# Nanobody replacements against a Lewinella polyketide cyclase

The nanobody covered a patch of a polyketide cyclase from an unclassified Lewinella, where a proline-rich loop lay between a helix and a short helical turn, with strand edges and another loop alongside. The surface mixed nonpolar side chains, exposed backbone and charged residues.

Target sequence, possibly one domain of the protein: MKKHITTTNPISAPASEVWANLRTGEGVDKWLPPVTACRVEGNRRYCEAGEARLEETIEESNDEAMTFRYSIQKQDMMPVIDIEGTMRVEAVDANNCLLHWDVDFGVESEELFAQLEPNIKGMYAAAAAGLGELALA

Starting nanobody: QVQLVESGGGLVQAGGSLRLSCTASGRIRRIIKAAWFRQAPGKEREFLATVLGLSGVTYYMDSVKGRFTISRDKGKNTVYLQMDSLKPEDTAVYYCTAYVLGSELERYWGQGTQVTVSS

Folding the sequences together gives this model.
Amino acid sequence: MKKHITTTNPISAPASEVWANLRTGEGVDKWLPPVTACRVEGNRRYCEAGEARLEETIEESNDEAMTFRYSIQKQDMMPVIDIEGTMRVEAVDANNCLLHWDVDFGVESEELFAQLEPNIKGMYAAAAAGLGELALA
Amino acid sequence: QVQLVESGGGLVQAGGSLRLSCTASGRIRRIIKAAWFRQAPGKEREFLATVLGLSGVTYYMDSVKGRFTISRDKGKNTVYLQMDSLKPEDTAVYYCTAYVLGSELERYWGQGTQVTVSS
């Protein structure tokens, strides 16, 4: 079944500095809690989360909208398929922004989704905090 | 250069507790994020928990949530993993890893510490 999660997390850092850490798709391992390695080759992104592997496509990186879109073709981190994500940075003031992170995916049951949703939201909140700390580093 | 050293592993009975420590040594300006992984015999290394260096924000895998607590002491460049209600299934080598800003920002791994939980 198809599911959608929308998150918004505040970041105590300038929007431009946060966006600088997102726009190329590189460096995910520096701010996303489970990820330990990340490399980008053209529009393809390859990440590792311990032993888990993710193979992704960078679909769009829009500097004007501070919006990054990706899709995941292979992953063994979670029991979900057809992952498509959108991350957008919105300035609040000179030193604060919001990270909007939306994701769509297939999951086999409502029960499994109910278990996954809080974990995904928690991971995205921790990632937003990580981006803020990295942006100020 | 920067090194991470784990300690605090050992043998404990099921239901018991252990506290692991991971101390960063060398020239350290800041720890950006730190995490604990474990590897049980015959299994792949798995992520357990992370803690951010400034804010202290944490994130846990469901399998250890509520039983394990990750924390840090900024003054000692040390990250802890408090493990409560231990089960035989928690038997593994536990590794710490961190992104550390020394002269440059780099990822480091410790050599691991053994935890054995007897029934």

All structures and binding outcomes here were computational estimates, and none was measured. Residues are numbered sequentially along each chain, without an antibody numbering scheme. Each round made replacements in the binder and was compared with the baseline, the best design up to that point.

## Round 1: Leu52Phe

Leu52Phe, in CDR2, was predicted to boost binding greatly. The leucine had rested against target Ala129, Gly130 and Glu133. Phenylalanine gave up Ala129, kept the other contacts and reached Trp31, Pro33 and Ala126, suggesting that its broad ring better filled the space between helix and loop. Binder Lys33 gained packing and a backbone hydrogen bond at target Pro33, while binder Tyr59 lost touch with target Asn119. This design became the baseline.

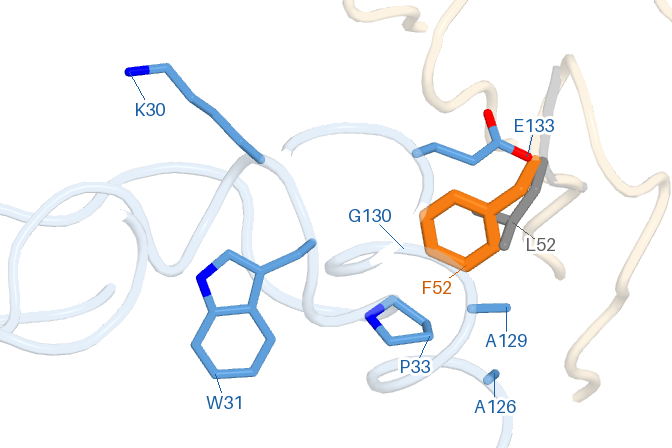
Leu52Phe near target Trp31, Pro33, Ala126 and Gly130, with the old side chain gray, the new one orange and target residues blue. Only one of the repeated predictions is pictured each time, with dashes for its possible hydrogen bonds; only those that persist from model to model count as bonds in the text.

## Round 2: Gly53Trp

Gly53Trp, in CDR2, was predicted to be strongly deleterious. The glycine backbone had hydrogen-bonded to target Glu133, which tryptophan only grazed. Binder Ile32 gained contact with target Leu134, but binder Lys33 lost hydrogen bonds to the backbone of target Leu32 and Pro33. The added bulk may have shifted the binder in this setting, and the baseline stayed.

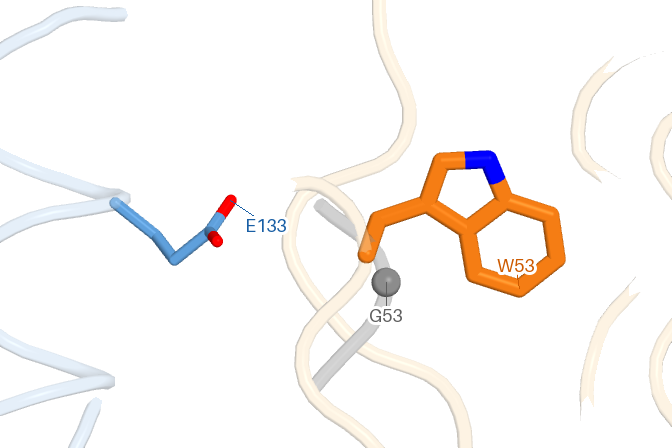
Gly53Trp beside target Glu133.

## Round 3: Leu54Gly and Arg107Phe

Together, Leu54Gly in CDR2 and Arg107Phe in CDR3 were predicted to be neutral. Glycine kept the backbone hydrogen bond to target Glu133 but lost leucine's packing there, and binder Ser55 lost its side-chain bond to that glutamate. Phenylalanine still lay against target Thr36, without arginine's hydrogen bond to its backbone. Binder Arg45 regained contact with target Glu51. Neither replacement was kept.

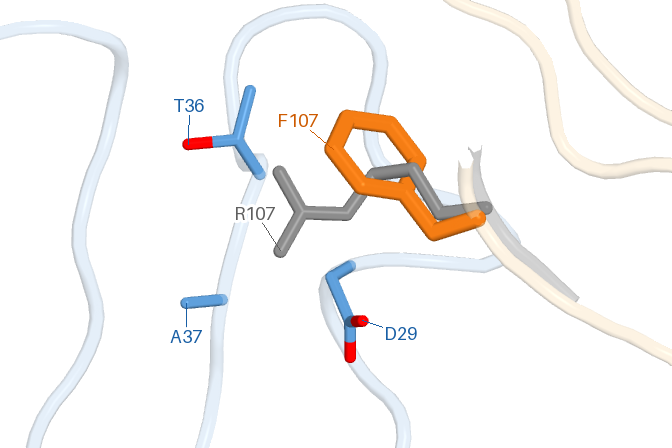
Arg107Phe near target Asp29, Thr36 and Ala37.

## Round 4: Gly53Trp, Leu101Tyr and Gly102Asn

Combining Gly53Trp with Leu101Tyr and Gly102Asn was predicted to diminish binding. CDR3 positions 101 and 102 made no consistent target contact before or after. Trp53 retained the backbone hydrogen bond to target Glu133 this time, but binder Lys33 lost its hold on target Pro33 and Val35. That loosening might explain the decline, and the set was dropped.

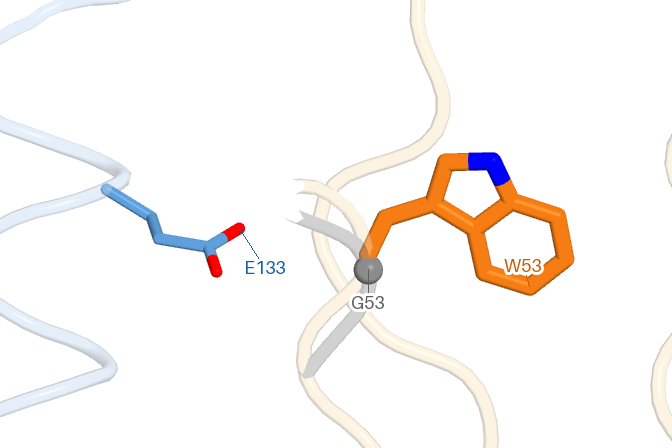
Gly53Trp and target Glu133.

## Round 5: Lys33Val, Val57Ile and Arg107Asn

A large loss of binding was predicted for Lys33Val, Val57Ile and Arg107Asn together. The variant could not be placed reliably on the target. In the baseline, CDR1 Lys33 had hydrogen-bonded to the backbone of target Asp29, Leu32, Pro33 and Val35. Valine cannot replace an ammonium group among backbone carbonyls, making this a plausible cause. However, Val57 against the target helix and Arg107 at target Thr36 had changed too. The baseline remained.

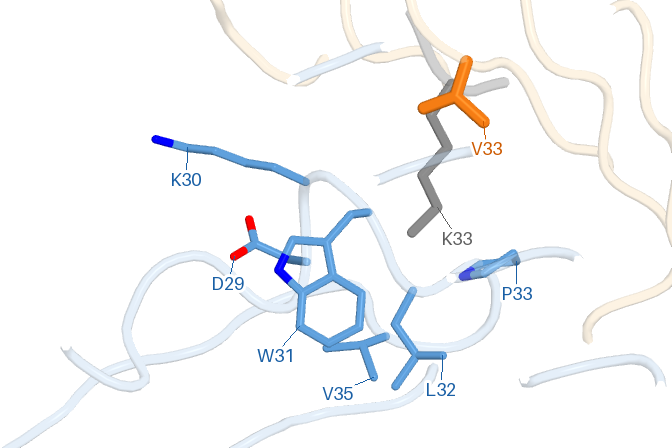
Lys33Val near target Asp29, Leu32, Pro33 and Val35.

## Round 6: Gly53Leu

Gly53Leu was predicted to be deleterious. The backbone hydrogen bond to target Glu133 gave way to a marginal contact, so leucine apparently cost a polar interaction without adding useful packing. It was not retained.

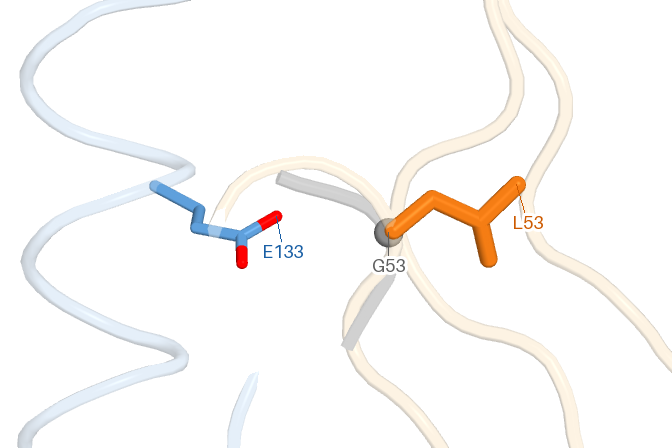
Gly53Leu next to target Glu133.

## Round 7: Ile32Gln, Tyr99Leu and Arg107Phe

The combination of Ile32Gln, Tyr99Leu and Arg107Phe was predicted to be beneficial. In CDR1, isoleucine had only brushed target Glu133 and Leu134, whereas glutamine's amide hydrogen-bonded to the backbone of target Lys30. In CDR3, Leu99 kept tyrosine's packing against Lys30 but lost its hydrogen bond and packing with target Asp29. Phe107 covered Asp29 and Thr36, surrendering arginine's backbone bond to Thr36.

Binder framework residues Phe37 and Arg45 also gained contacts with target Ala49 and Glu51, respectively. No single replacement could be credited, and all three entered the baseline.

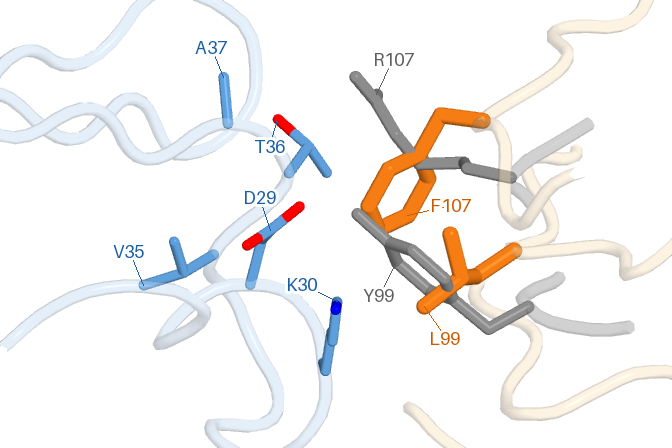
Arg107Phe and Tyr99Leu near target Asp29, Lys30 and Thr36.

## Round 8: Gly53Val, Leu105Ile and Phe107Trp

Gly53Val, Leu105Ile and Phe107Trp were predicted to leave binding essentially unchanged. Position 53 remained at the fringe of target Glu133. Tryptophan kept the packing on target Asp29 and Thr36 and added hydrogen bonds to both, while Ile105 drew back from target Lys30, where leucine had rested. Gains and losses may have cancelled, and the baseline was kept.

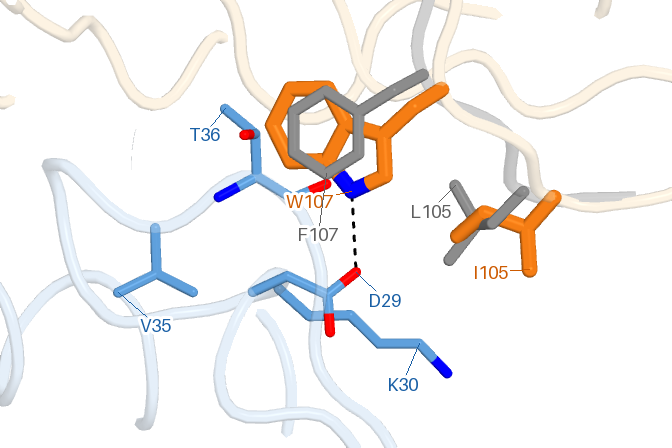
Phe107Trp and Leu105Ile near target Asp29, Lys30 and Thr36.

## Round 9: Gly53Trp and Leu54Gly

Pairing Gly53Trp with Leu54Gly was predicted to boost binding. Trp53 made only glancing contact with target Glu133, as glycine had, and Gly54 kept its backbone hydrogen bond there while shedding leucine's packing. These contacts did not explain the gain. A flexible glycine at 54 might have let the loop accommodate tryptophan, unlike in rounds 2 and 4, although the baseline had also changed since then. Both replacements were carried forward.

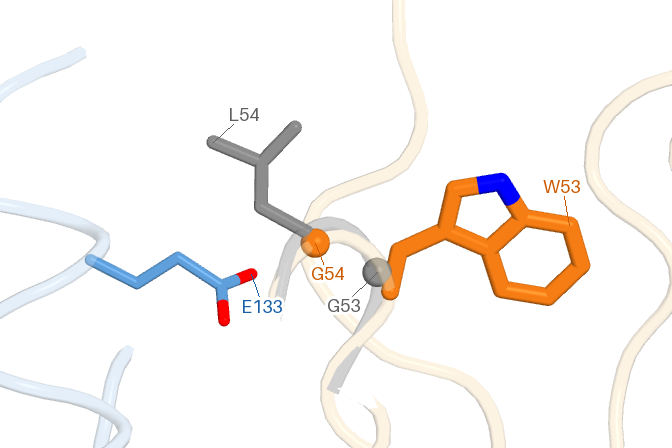
Leu54Gly and Gly53Trp beside target Glu133.

## Round 10: Trp53Phe

Trp53Phe was predicted to be neutral. Either ring merely skimmed target Glu133, suggesting that the position needed no interaction specific to tryptophan. The baseline kept Trp53.

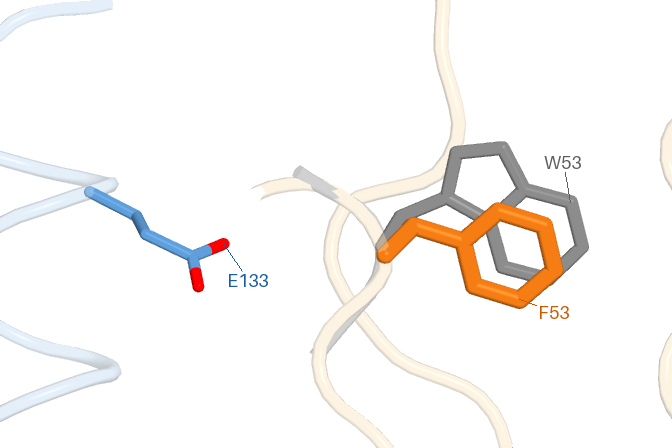
Trp53Phe beside target Glu133.

## Round 11: Phe52Ile, Ser55Arg and Tyr59Arg

Phe52Ile, Ser55Arg and Tyr59Arg, all in CDR2, were predicted to diminish binding sharply. No dependable binding geometry emerged. The set removed the ring between the target's helix and loop, the hydroxyl bonded to target Glu133, and the tyrosine lying against target Pro33, Gly122 and Met123. Branched or charged side chains may have substituted poorly for flat rings, but the effects could not be separated. None was kept.

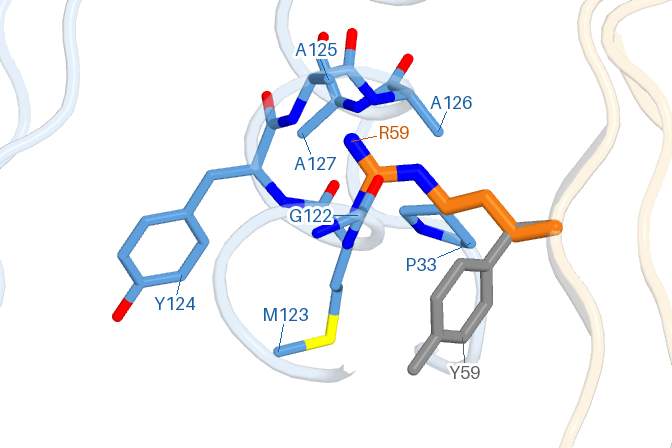
Tyr59Arg, laid onto the earlier design's pose, near target Pro33, Gly122 and Met123.

## Round 12: Val57Ala

For Val57Ala, the predicted effect was neutral. Valine had touched Ala126 and Ala129 on the target helix, while the shorter alanine scarcely reached Ala129. Binder Tyr59 gained packing and a side-chain hydrogen bond with target Asn119, perhaps compensating. Val57 stayed in the baseline.

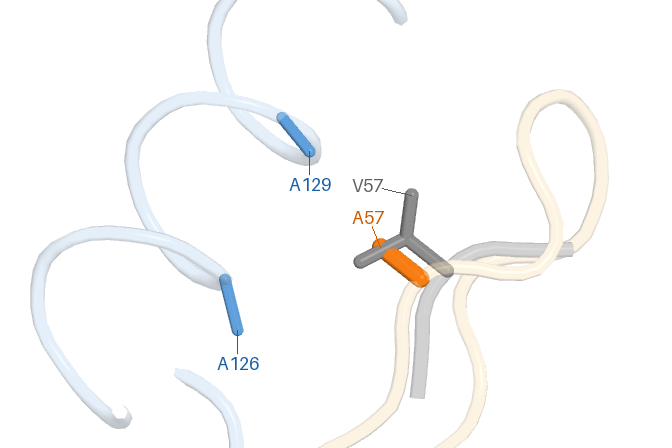
Val57Ala facing target Ala126 and Ala129.

## Round 13: Phe52Val and Gly54Asp

Phe52Val with Gly54Asp was predicted to be deleterious. Valine reached only target Ala129 and Glu133, abandoning phenylalanine's contacts with Trp31, Pro33, Ala126 and Gly130. Asp54 kept the backbone hydrogen bond to target Glu133 but brought a negative charge close to it. Lost packing and repulsion could both have contributed, despite new contacts from binder Arg30, Gln32 and Tyr59. The pair was discarded.

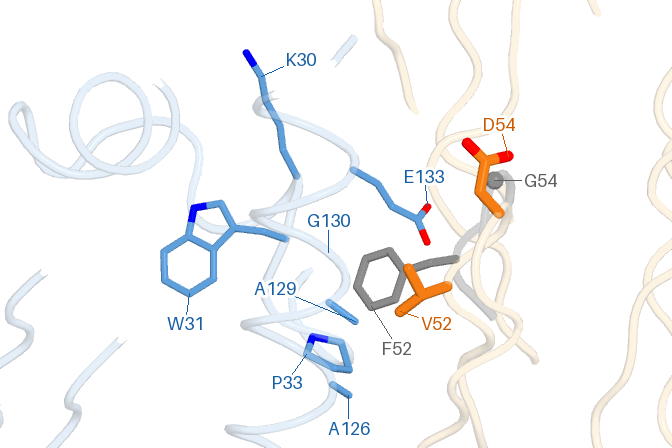
Phe52Val and Gly54Asp near target Trp31, Pro33, Ala129 and Glu133.

## Round 14: Arg30Tyr, Tyr59Met and Phe107Leu

Arg30Tyr, Tyr59Met and Phe107Leu were together predicted to be highly deleterious. Binder position 30, in CDR1, was peripheral with either side chain. Met59 still touched target Pro33 and Met123 and added Ala126, but lost Gly122 and tyrosine's hydrogen bond to the Asn119 backbone. Leu107 kept target Thr36 but lost Asp29, and binder Arg45 lost a backbone bond to target Glu51. Removing the rings at 59 and 107 may have weakened both sides of the interface. The baseline stood.

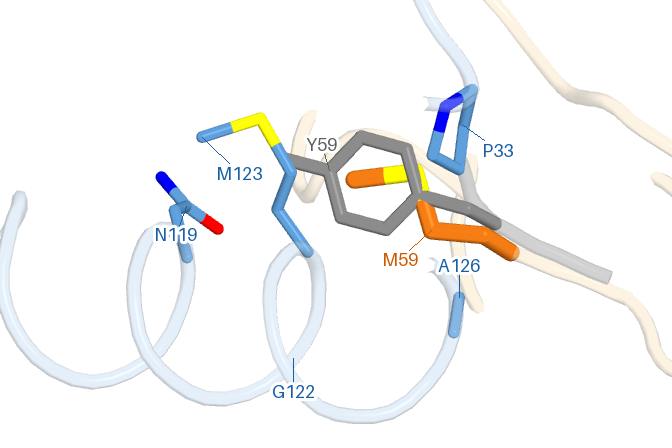
Tyr59Met near target Pro33, Asn119, Gly122, Met123 and Ala126.

## Round 15: Thr50Trp, Val57Ile and Tyr59Phe

Binding was predicted to fall steeply with Thr50Trp, Val57Ile and Tyr59Phe. The modelled complex was too uncertain to assign contacts. Thr50 had nestled against target Pro33 and hydrogen-bonded to its backbone, a spot that tryptophan might overcrowd. Phe59 lacked the hydroxyl that had reached target Asn119, and Ile57 added bulk facing the helix. Any of these could have mattered, and none was adopted.

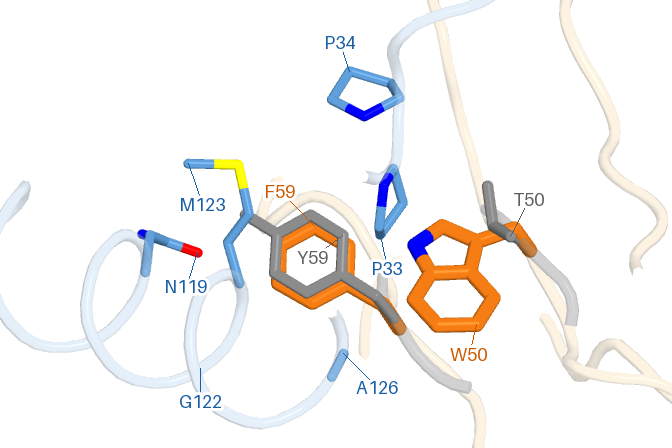
Tyr59Phe and Thr50Trp near target Pro33, Pro34, Asn119 and Met123.

## Round 16: Arg30Tyr and Tyr59Arg

Arg30Tyr with Tyr59Arg was predicted to diminish binding severely. Again, no trustworthy placement was found. Binder Arg30 had only brushed target Leu134 and Ala137, so the likelier cause was putting a charged chain where Tyr59 had covered target Pro33, Gly122 and Met123, though this was not isolated. The baseline was unchanged.

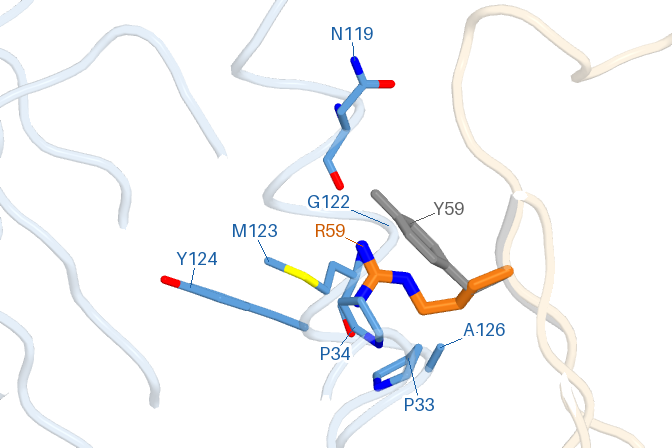
Tyr59Arg, laid onto the earlier design's pose, near target Pro33, Asn119, Gly122 and Met123.

## Round 17: Ser55Leu

Ser55Leu was predicted to have a neutral effect. Leucine exchanged serine's side-chain hydrogen bond to target Glu133 for packing against it, while the backbone bond persisted. The exchange appeared roughly even, and Ser55 was retained.

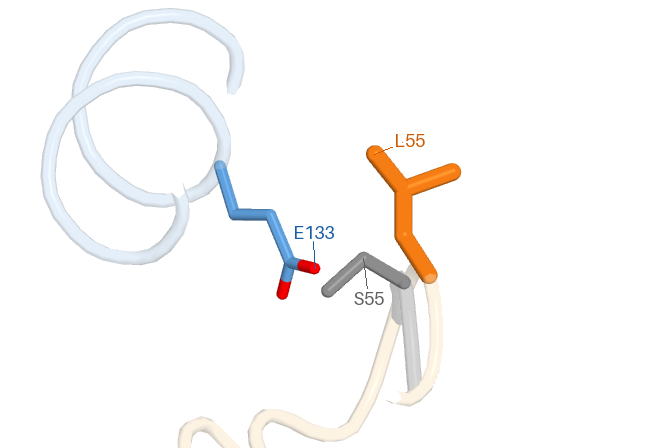
Ser55Leu beside target Glu133.

## Final design and target preferences

The round 9 design was the best overall, carrying Ile32Gln, Leu52Phe, Gly53Trp, Leu54Gly, Tyr99Leu and Arg107Phe. It was predicted to bind far better than the start, with a confidently modelled interface.

Final nanobody: QVQLVESGGGLVQAGGSLRLSCTASGRIRRIQKAAWFRQAPGKEREFLATVFWGSGVTYYMDSVKGRFTISRDKGKNTVYLQMDSLKPEDTAVYYCTALVLGSELEFYWGQGTQVTVSS

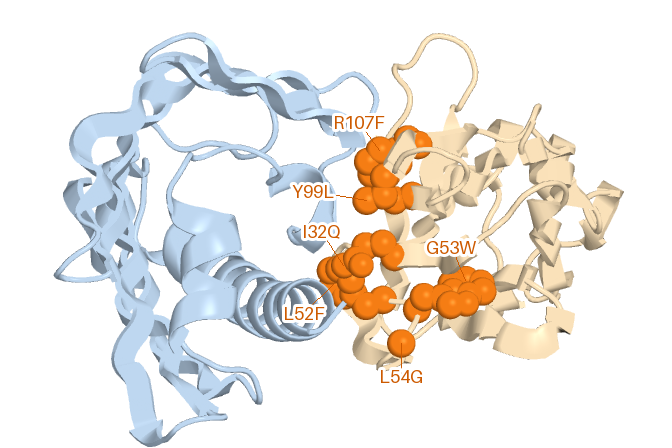
The final complex, with the target pale blue, the binder pale orange and side chains differing from the start as orange spheres.

The predictions favored surrounding target Pro33 with binder Phe47, a small polar Thr50 and the rings of Phe52 and Tyr59. Phe52, bridging to the helix, gave the only isolated gain. Tyr59 also reached the backbone of target Asn119, and every variant replacing it fared much worse, always alongside other changes. Binder Lys33 and Gln32 supplied hydrogen bonds to the exposed backbone between target Asp29 and Val35.

On one flank, the favored arrangement placed binder leucines 99 and 105 against target Lys30 and an aromatic residue at 107 over Asp29 and Thr36. On the other, target Glu133 took backbone hydrogen bonds from binder positions 54 and 55. Serine or leucine served at 55, and valine or alanine at 57.

The predictions argued against smaller aliphatic residues at binder position 52, losing Lys33 or Tyr59, bulk at 50 and an acid at 54, although these warnings came largely from combined replacements. A large ring at 53 was favored only in the later baseline, with glycine beside it at 54.